Designing a minibinder against a Burkholderiales host attachment protein

A tryptophan, the only one in the target sequence, is the most distinctive residue of this site on a host attachment protein from Burkholderiales. The site takes in several strands and a helical surface rich in charged side chains.

Target sequence, which may be one domain of the protein: MNTQWIVVANAASARIFRRESAKAPLAPVAAFTREESRLHASALGTDRPGSQAADNSQGLTHFEPRSDLHRKEHQRFAKEIARQLDEGLKAGAFGTLTVFASDPFMGELKAELSEAVSQRLKAAHNTDLTHVGIAELERRICDAQSAAL

Starting minibinder, 92 residues: SNHKVYTINFDNPDVEEDVGYDTIVEIGDFFILKAFGEIIIARVLKIEKDEEEKEISYYLKEVDGDNKIRVRVQLRKDGSIGIFMFFLDASQ

The two are predicted to dock like this:
Amino acid sequence: MNTQWIVVANAASARIFRRESAKAPLAPVAAFTREESRLHASALGTDRPGSQAADNSQGLTHFEPRSDLHRKEHQRFAKEIARQLDEGLKAGAFGTLTVFASDPFMGELKAELSEAVSQRLKAAHNTDLTHVGIAELERRICDAQSAAL
Amino acid sequence: SNHKVYTINFDNPDVEEDVGYDTIVEIGDFFILKAFGEIIIARVLKIEKDEEEKEISYYLKEVDGDNKIRVRVQLRKDGSIGIFMFFLDASQ
Repeated sequence: MNTQWIVVANAASARIFRRESAKAPLAPVAAFTREESRLHASALGTDRPGSQAADNSQGLTHFEPRSDLHRKEHQRFAKEIARQLDEGLKAGAFGTLTVFASDPFMGELKAELSEAVSQRLKAAHNTDLTHVGIAELERRICDAQSAAL
Repeated sequence: SNHKVYTINFDNPDVEEDVGYDTIVEIGDFFILKAFGEIIIARVLKIEKDEEEKEISYYLKEVDGDNKIRVRVQLRKDGSIGIFMFFLDASQ
């Protein structure tokens, strides 16, 4: 299988592309976004009678440091990306994986990859390309792969 | 009857989305998906709910194209919403 999947991600958004061969154009596979700003933890905390922190829902951050809450959100996003990679691998959709992700999100994502998917990871670049359009992205990916060879 | 249109912008995560977990979407409604520098208009053909995982999948067909697309909306335990789109006709 020479189909390559390329992940471009940070903690807020991700795109997955496929390429049938090194000379083929990128084709989109999936896109991910995290809608956190609309439903803050405070709104959820007021709607959860089972949460024992409900009396302190406006102080939900008082029980969990903001850095820990952000880490949990990033971990969940990374888990979803990892789940999609695992499903794709099980379906035989790709043979190799390359990841471009912001540091520290790269670490979160790697920690969530299944053993099988991790074995397919051929390159990991700590570069946030989530803001880059597809035409420039193809050039950046090509340049990165050429430098690694 | 009249069908509703929902916009999801995957190219700008700071933009508020028209769809959340509690949004009532019906078969025949439309999604405008801004992704990969493109705008894709697709009609909802099938809806699957997984109440245990708090997920809803919308299976879409591009109006003027060949793409089949799945949009998944996930409500997480902390109340955040994950919105995902997948092109299906490539392998699924």

All structures and effects here are computed, not measured, with each outcome resting on a model's assessment of the interface. At the start, the binder's sixth strand pairs with the target backbone from Val29 to Glu35, while its fourth and fifth strands face the helical surface. Each variant is made from the running best and compared with it.

1. Binder Glu17, in a loop, only grazes target Glu35. Is the Glu17Asp variant predicted to bind the target more strongly? Result: No, it appears comparable, and the starting design remains the running best. Asp17 forms a backbone hydrogen bond with target Arg38 but puts its negative charge near target Glu35, so the effects may cancel.

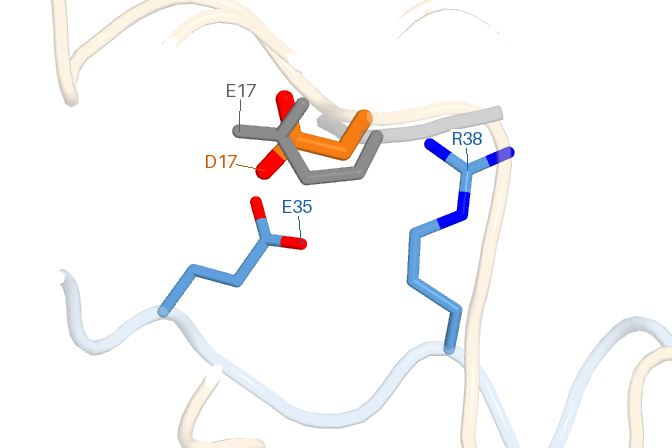
Glu17Asp, with the old side chain in gray, the new one in orange, and target Glu35 and Arg38 in blue. Only one of the repeated predictions is pictured each time, with dashes for its possible hydrogen bonds; a bond that most other predictions lack is treated as absent in the text.

2. Glu17Phe puts an aromatic ring at the same loop position, on the fringe of target Glu35. What's the verdict? Result: Neutral. Predicted binding is unchanged, and Glu17 stays. The ring rests against target Glu35 and binder Pro13 meets target His131, while binder Met85 loses its packing against target Ala31.

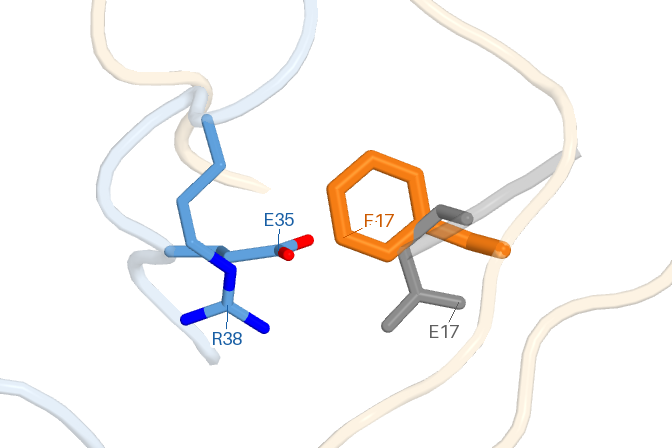
Glu17Phe beside target Glu35 and Arg38.

3. Binder Lys77 sits in a loop with no lasting contact to the target. For the Lys77Glu variant, which way does binding move, if at all? Result: Upward. Predicted binding improves, and this becomes the running best. Glu77 makes no lasting contact either, so direct contacts do not explain the gain. An acid may simply suit the neighbourhood of target Lys72 and Arg76 better than another positive charge.

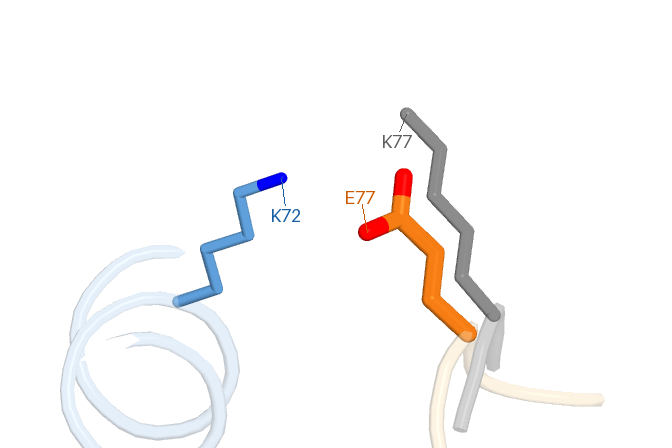
Lys77Glu with target Lys72, the old binder laid onto the new pose.

4. Binder Phe86, on the sixth strand, lies against target Ala30, Phe32 and Gln84. Is Phe86Leu a gain, a loss or a wash? Result: A predicted gain, and the mutation is carried forward. Leu86 keeps the contact with target Gln84 and trades the others for target Val29, while binder Arg76 gains a salt bridge with target Glu73. The smaller hydrophobic side chain may fit more easily between the target's strand and helix.

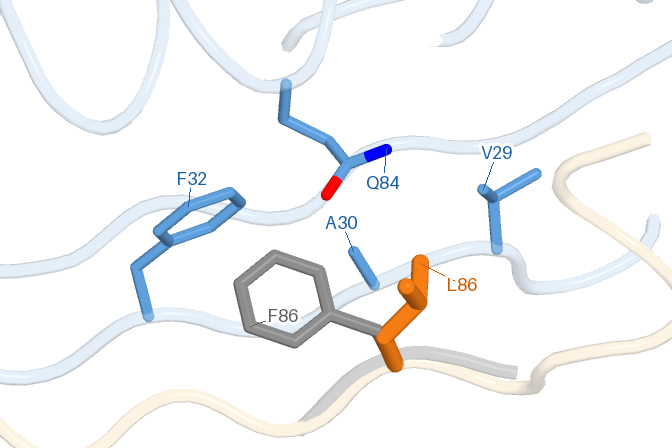
Phe86Leu among target Val29, Ala30, Phe32 and Gln84.

5. Binder Ala90, in the loop after the sixth strand, brushes target Trp5, Arg18, Pro28 and Val29. Does the Ala90Ser variant enhance binding? Result: No, it reduces predicted binding, so Ala90 stays. Ser90 holds no consistent contact with the target. A hydroxyl is costly to remove from water without a hydrogen-bond partner, which may make it a poorer match here than alanine's methyl group.

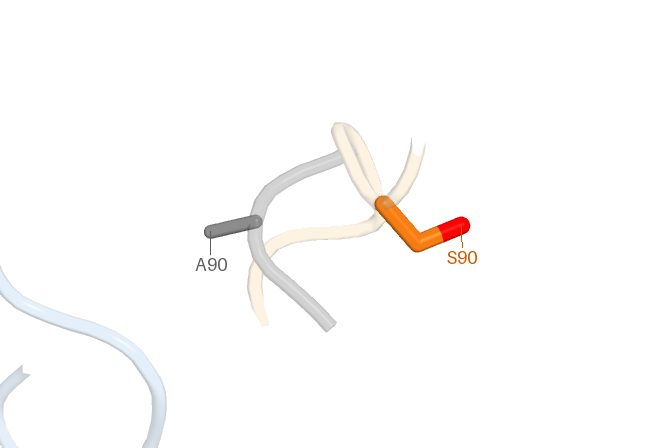
Ala90Ser, the old binder laid onto the new pose, with no target residue near enough to draw.

6. Binder Arg76, on the fifth strand, forms a salt bridge with target Glu73 but also presses against the target's own Arg76, a like charge. Is the Arg76Tyr variant predicted to bind more strongly? Result: Yes, it appears to, and it becomes the running best. Tyr76 still packs against target Arg76, and binder Ile81 now rests on target Glu35. The salt bridge goes, as does a hydrogen bond from binder Gln74 to target Glu80. Keeping the packing without the repulsion probably outweighs those losses.

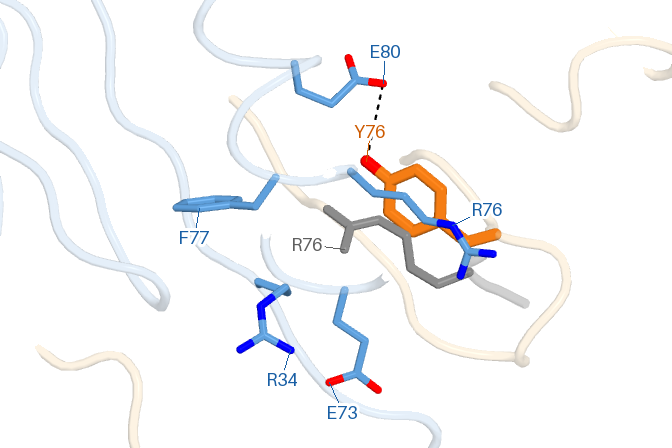
Binder Arg76Tyr with target Arg34, Glu73, Arg76, Phe77 and Glu80.

7. Binder Ile83, on the sixth strand, pairs its backbone with that of target Thr33. What's the verdict on Ile83His? Result: Neutral. Modelled binding is unchanged, and Ile83 stays. The pose shifts, and His83 gives up that hydrogen bond to lie against target Arg34, Phe77 and Glu80. Among other changes, binder Arg70 gains a hydrogen bond to target Gln84 and binder Pro13 leaves target Ser13. The new contacts seem worth about as much as the old.

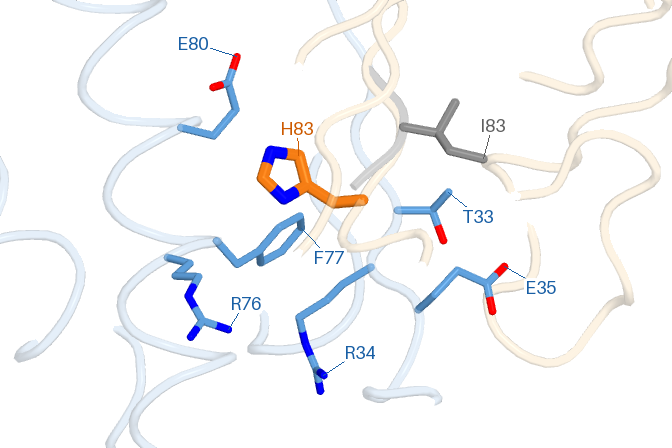
Ile83His with target Thr33, Arg34, Phe77 and Glu80.

8. Binder Ser91, in the terminal loop, has only glancing contact with target Trp5, Gln84, Gly88, Ala91 and Ala93. In which direction, if any, does Ser91Leu move binding? Result: Sharply upward. Predicted binding improves greatly, giving a new running best. Leu91 settles against target Trp5, Glu87 and Ala91. Binder Arg70 also gains a salt bridge with target Glu87, and binder Ser80 a hydrogen bond to target Arg76. Leucine probably covers a largely nonpolar patch that serine is too small and polar to fill.

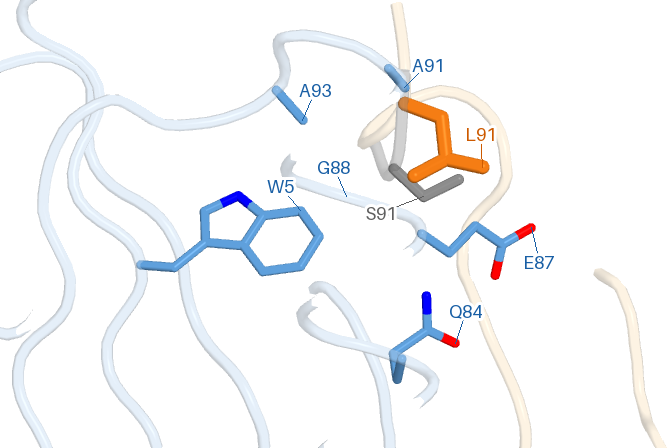
Binder Ser91Leu with target Trp5, Gln84, Glu87, Gly88, Ala91 and Ala93.

9. Binder Glu77 has no regular partner on the target. A quick check on Glu77Asp: gain, loss or wash? Result: A predicted wash, so Glu77 stays. Asp77 also lacks a partner. That either acid serves fits the idea that charge matters more than reach in this loop.

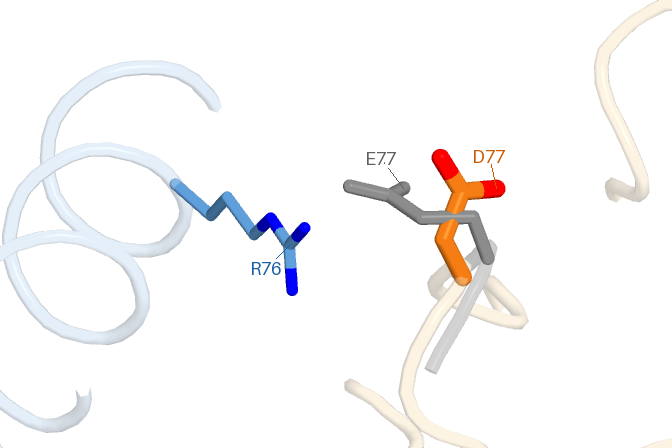
Glu77Asp near target Arg76.

10. Binder Phe87, on the sixth strand, covers target Pro28 and Val29 and pairs with the Val29 backbone. Does the Phe87Met variant enhance binding? Result: No, computed binding is unaltered, and Phe87 stays. Met87 makes the same contacts, suggesting that they do not require an aromatic ring.

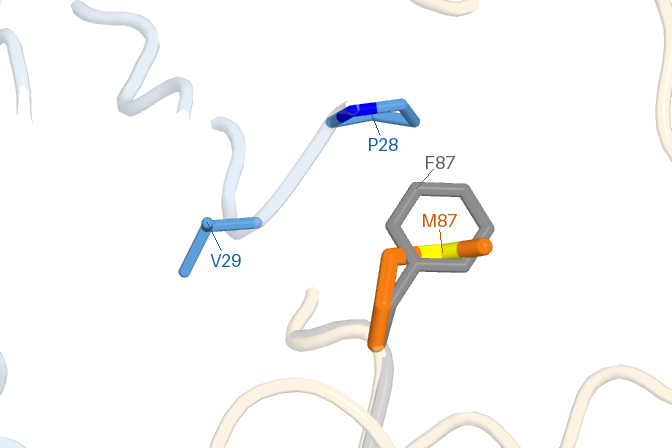
Phe87Met against target Pro28 and Val29.

11. Binder Ser80, on the sixth strand, touches target Glu36 and hydrogen-bonds to target Arg76. Is the Ser80Asn variant predicted to bind more strongly? Result: No, it appears comparable, and Ser80 is kept. Asn80 retains the packing but loses the hydrogen bond, so that bond alone seems to contribute little.

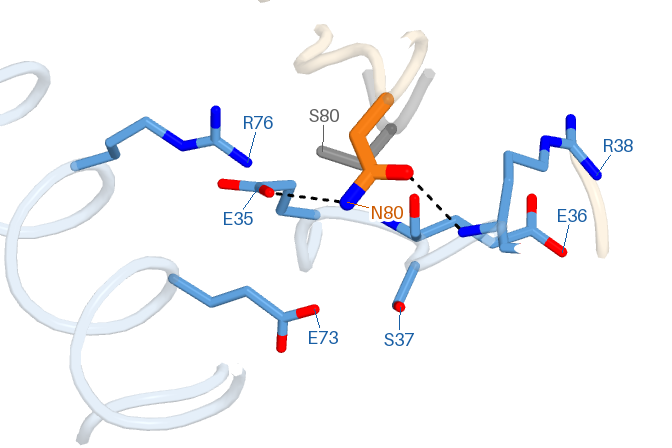
Ser80Asn with target Glu35 through Arg38, Glu73 and Arg76.

12. Ile83Leu moves the side-chain branch of the binder residue whose backbone pairs with target Thr33. Which way does binding go, if either? Result: No directional change is predicted, and Ile83 stays. Leu83 keeps the pairing and adds packing against target Thr33. Possibly offsetting this, target Glu80 loses its salt bridge with binder Arg72 and its packing with binder Tyr76, and binder Ser80 no longer bonds to target Arg76.

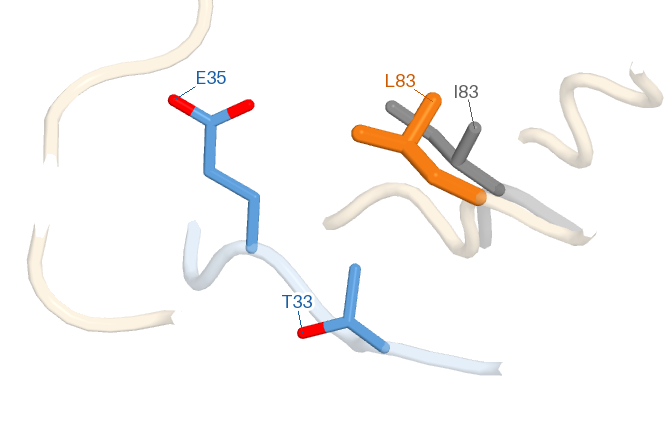
Ile83Leu beside target Thr33 and Glu35.

13. Phe87Tyr adds a hydroxyl to the binder ring lying over target Pro28 and Val29. Gain, loss or wash? Result: A wash in the prediction, leaving the running best as it is. Tyr87 preserves both the packing and the backbone hydrogen bond. As with methionine, a sizeable nonpolar surface seems to be enough.

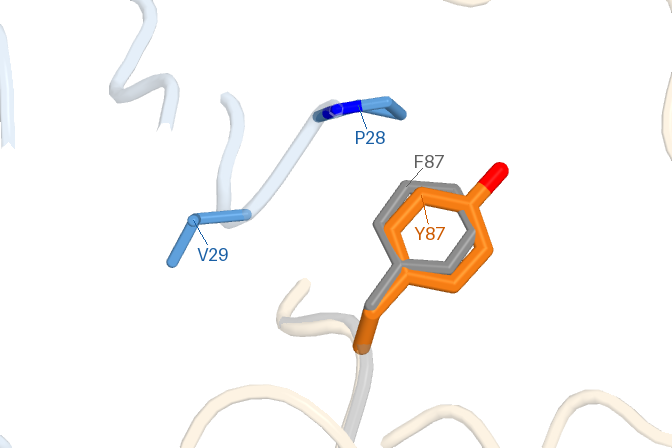
Phe87Tyr against target Pro28 and Val29.

14. Binder Leu91 nestles against target Trp5, Glu87 and Ala91. Does the Leu91Gln variant enhance binding? Result: No, it is expected to reduce binding, and Leu91 stays. Gln91 only skims the patch. Binder Arg70 loses its salt bridge with target Glu87 and approaches the like charge of target Arg83, and binder Ala90 comes off target Arg18. Glutamine is close to leucine in size, so nonpolar character is probably what both it and serine lack.

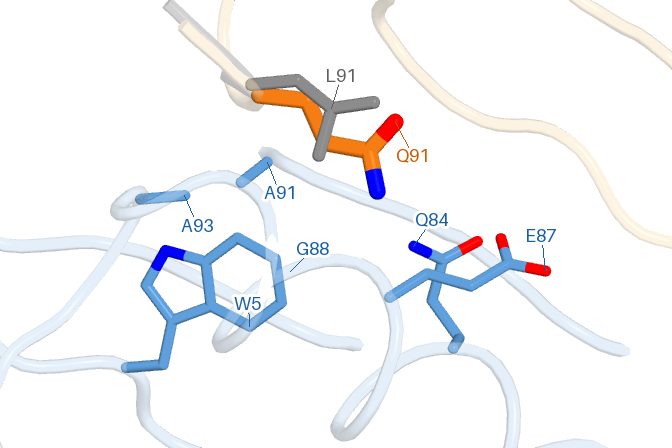
Binder Leu91Gln with target Trp5, Gln84, Glu87, Gly88, Ala91 and Ala93.

15. Glu17Gln removes the charge from the binder loop residue that lightly touches target Glu35. Is this variant predicted to bind more strongly? Result: No, it appears comparable and is not carried forward. Gln17 makes a backbone hydrogen bond with target Arg38, while binder Arg72 loses its salt bridge with target Glu80. Acidic, aromatic and neutral polar residues all fare alike here, suggesting a peripheral position.

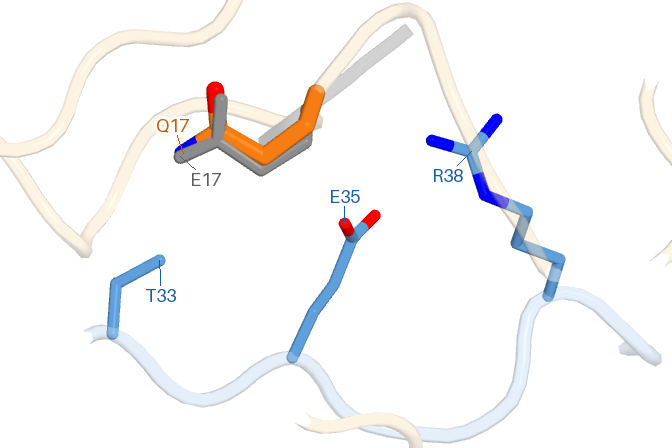
Glu17Gln with target Thr33, Glu35 and Arg38.

16. Binder Ser80 sits against target Glu36, hydrogen-bonded to target Arg76. What's the verdict on Ser80Lys? Result: Unfavourable, with weaker predicted binding, so Ser80 stays. Lys80 finds no stable contact, and the pose shifts. Binder Tyr76 leaves target Glu80 for Glu73, binder Glu55 nears the like-charged target Glu80, and binder Arg70 parts from target Glu87, although binder Gly82 gains a backbone bond with target Glu35. Since asparagine is tolerated, the likely trouble is lysine's length or its positive charge near target Arg76.

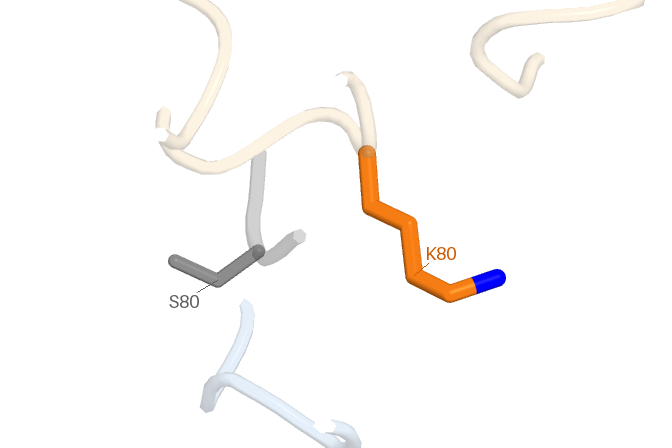
Ser80Lys, the old binder laid onto the new pose, with no target residue near enough to draw.

17. In the running best, binder Ala90 is tucked against target Arg18 and Val29. For the Ala90Asn variant, what is the direction of any change? Result: Steeply downward. Predicted binding deteriorates greatly, and Ala90 stays. Asn90 packs against target Arg18 and hydrogen-bonds to it and to the backbone of target Pro28. Elsewhere, the binder loses Arg70's salt bridge with target Glu87, Tyr76's packing against target Glu80 and Ser80's bond to target Arg76. Taken with serine, this suggests that the position suits a small nonpolar group, and that new hydrogen bonds need not repay a disturbed fit.

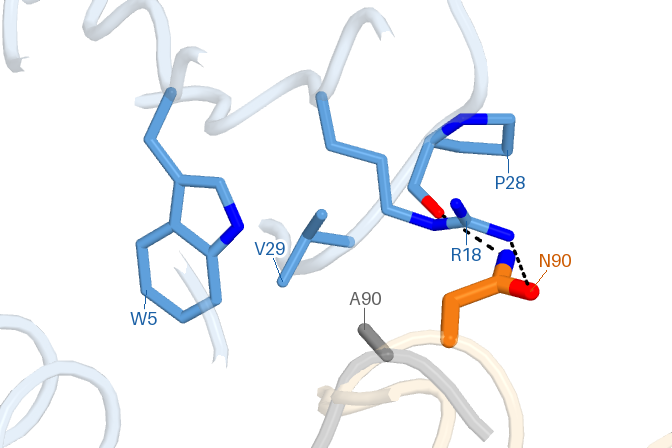
Ala90Asn among target Trp5, Arg18, Pro28 and Val29.

18. Binder Pro13, in a loop, makes only faint contact with target Thr33. Does the Pro13His variant enhance binding? Result: No, modelled binding is unaltered, and Pro13 stays. His13 packs against target Ser13 and Thr33 and hydrogen-bonds to both. The contacts do not explain why this brings no benefit.

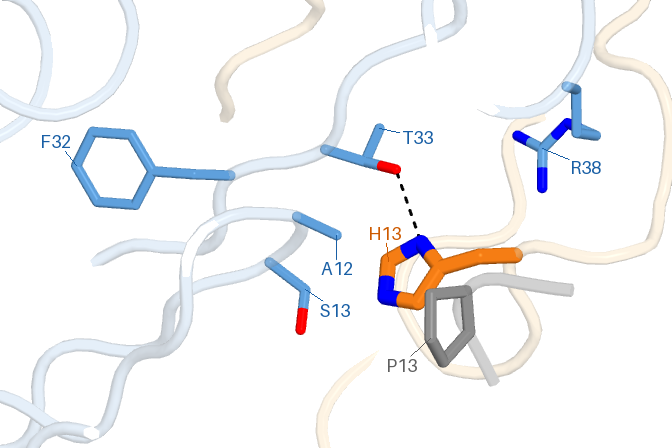
Binder Pro13His with target Ala12, Ser13, Phe32, Thr33 and Arg38.

The best design overall is variant 8, which carries Arg76Tyr/Lys77Glu/Phe86Leu/Ser91Leu. It is predicted to bind far better than the start, and its interface is modelled with confidence.

Final sequence: SNHKVYTINFDNPDVEEDVGYDTIVEIGDFFILKAFGEIIIARVLKIEKDEEEKEISYYLKEVDGDNKIRVRVQLYEDGSIGIFMLFLDALQ

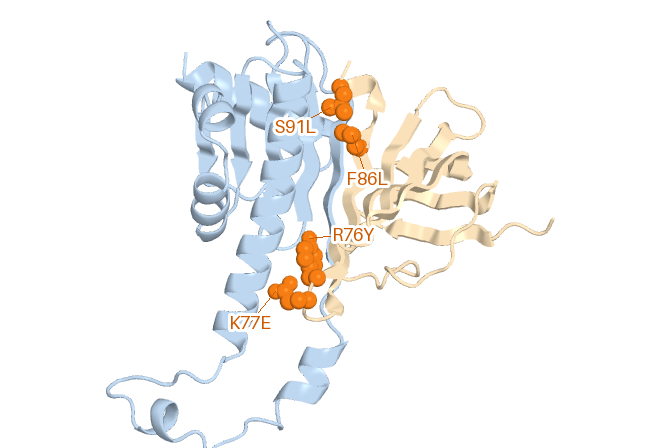
The final complex, with the target in pale blue, the binder in pale orange and the side chains that differ from the start as orange spheres.

What does this target want from a binder? The predictions favour a paired strand, with the backbones of binder Ile81, Ile83, Met85 and Phe87 bonded to target Glu35, Thr33, Ala31 and Val29. Binder Phe10, Phe36 and Phe84 pack around that pairing, though no variant tests them. Leucine is preferred to phenylalanine at binder position 86. Beyond the strand, the predictions favour a small nonpolar alanine at 90 and a larger nonpolar leucine at 91, against target Trp5.

Along the target's charged helix, the predictions favour an uncharged aromatic ring at binder position 76 and an acid at 77, with a compact neutral residue at 80. Binder Glu55, Arg70, Arg72 and Asp78 supply salt bridges to target Arg83, Glu87, Glu80 and Arg76, respectively. Binder positions 13, 17, 83 and 87 accept the substitutions tried without improving. The predictions argue against polar side chains at binder positions 90 and 91, and against arginine at 76 or lysine at 77 or 80.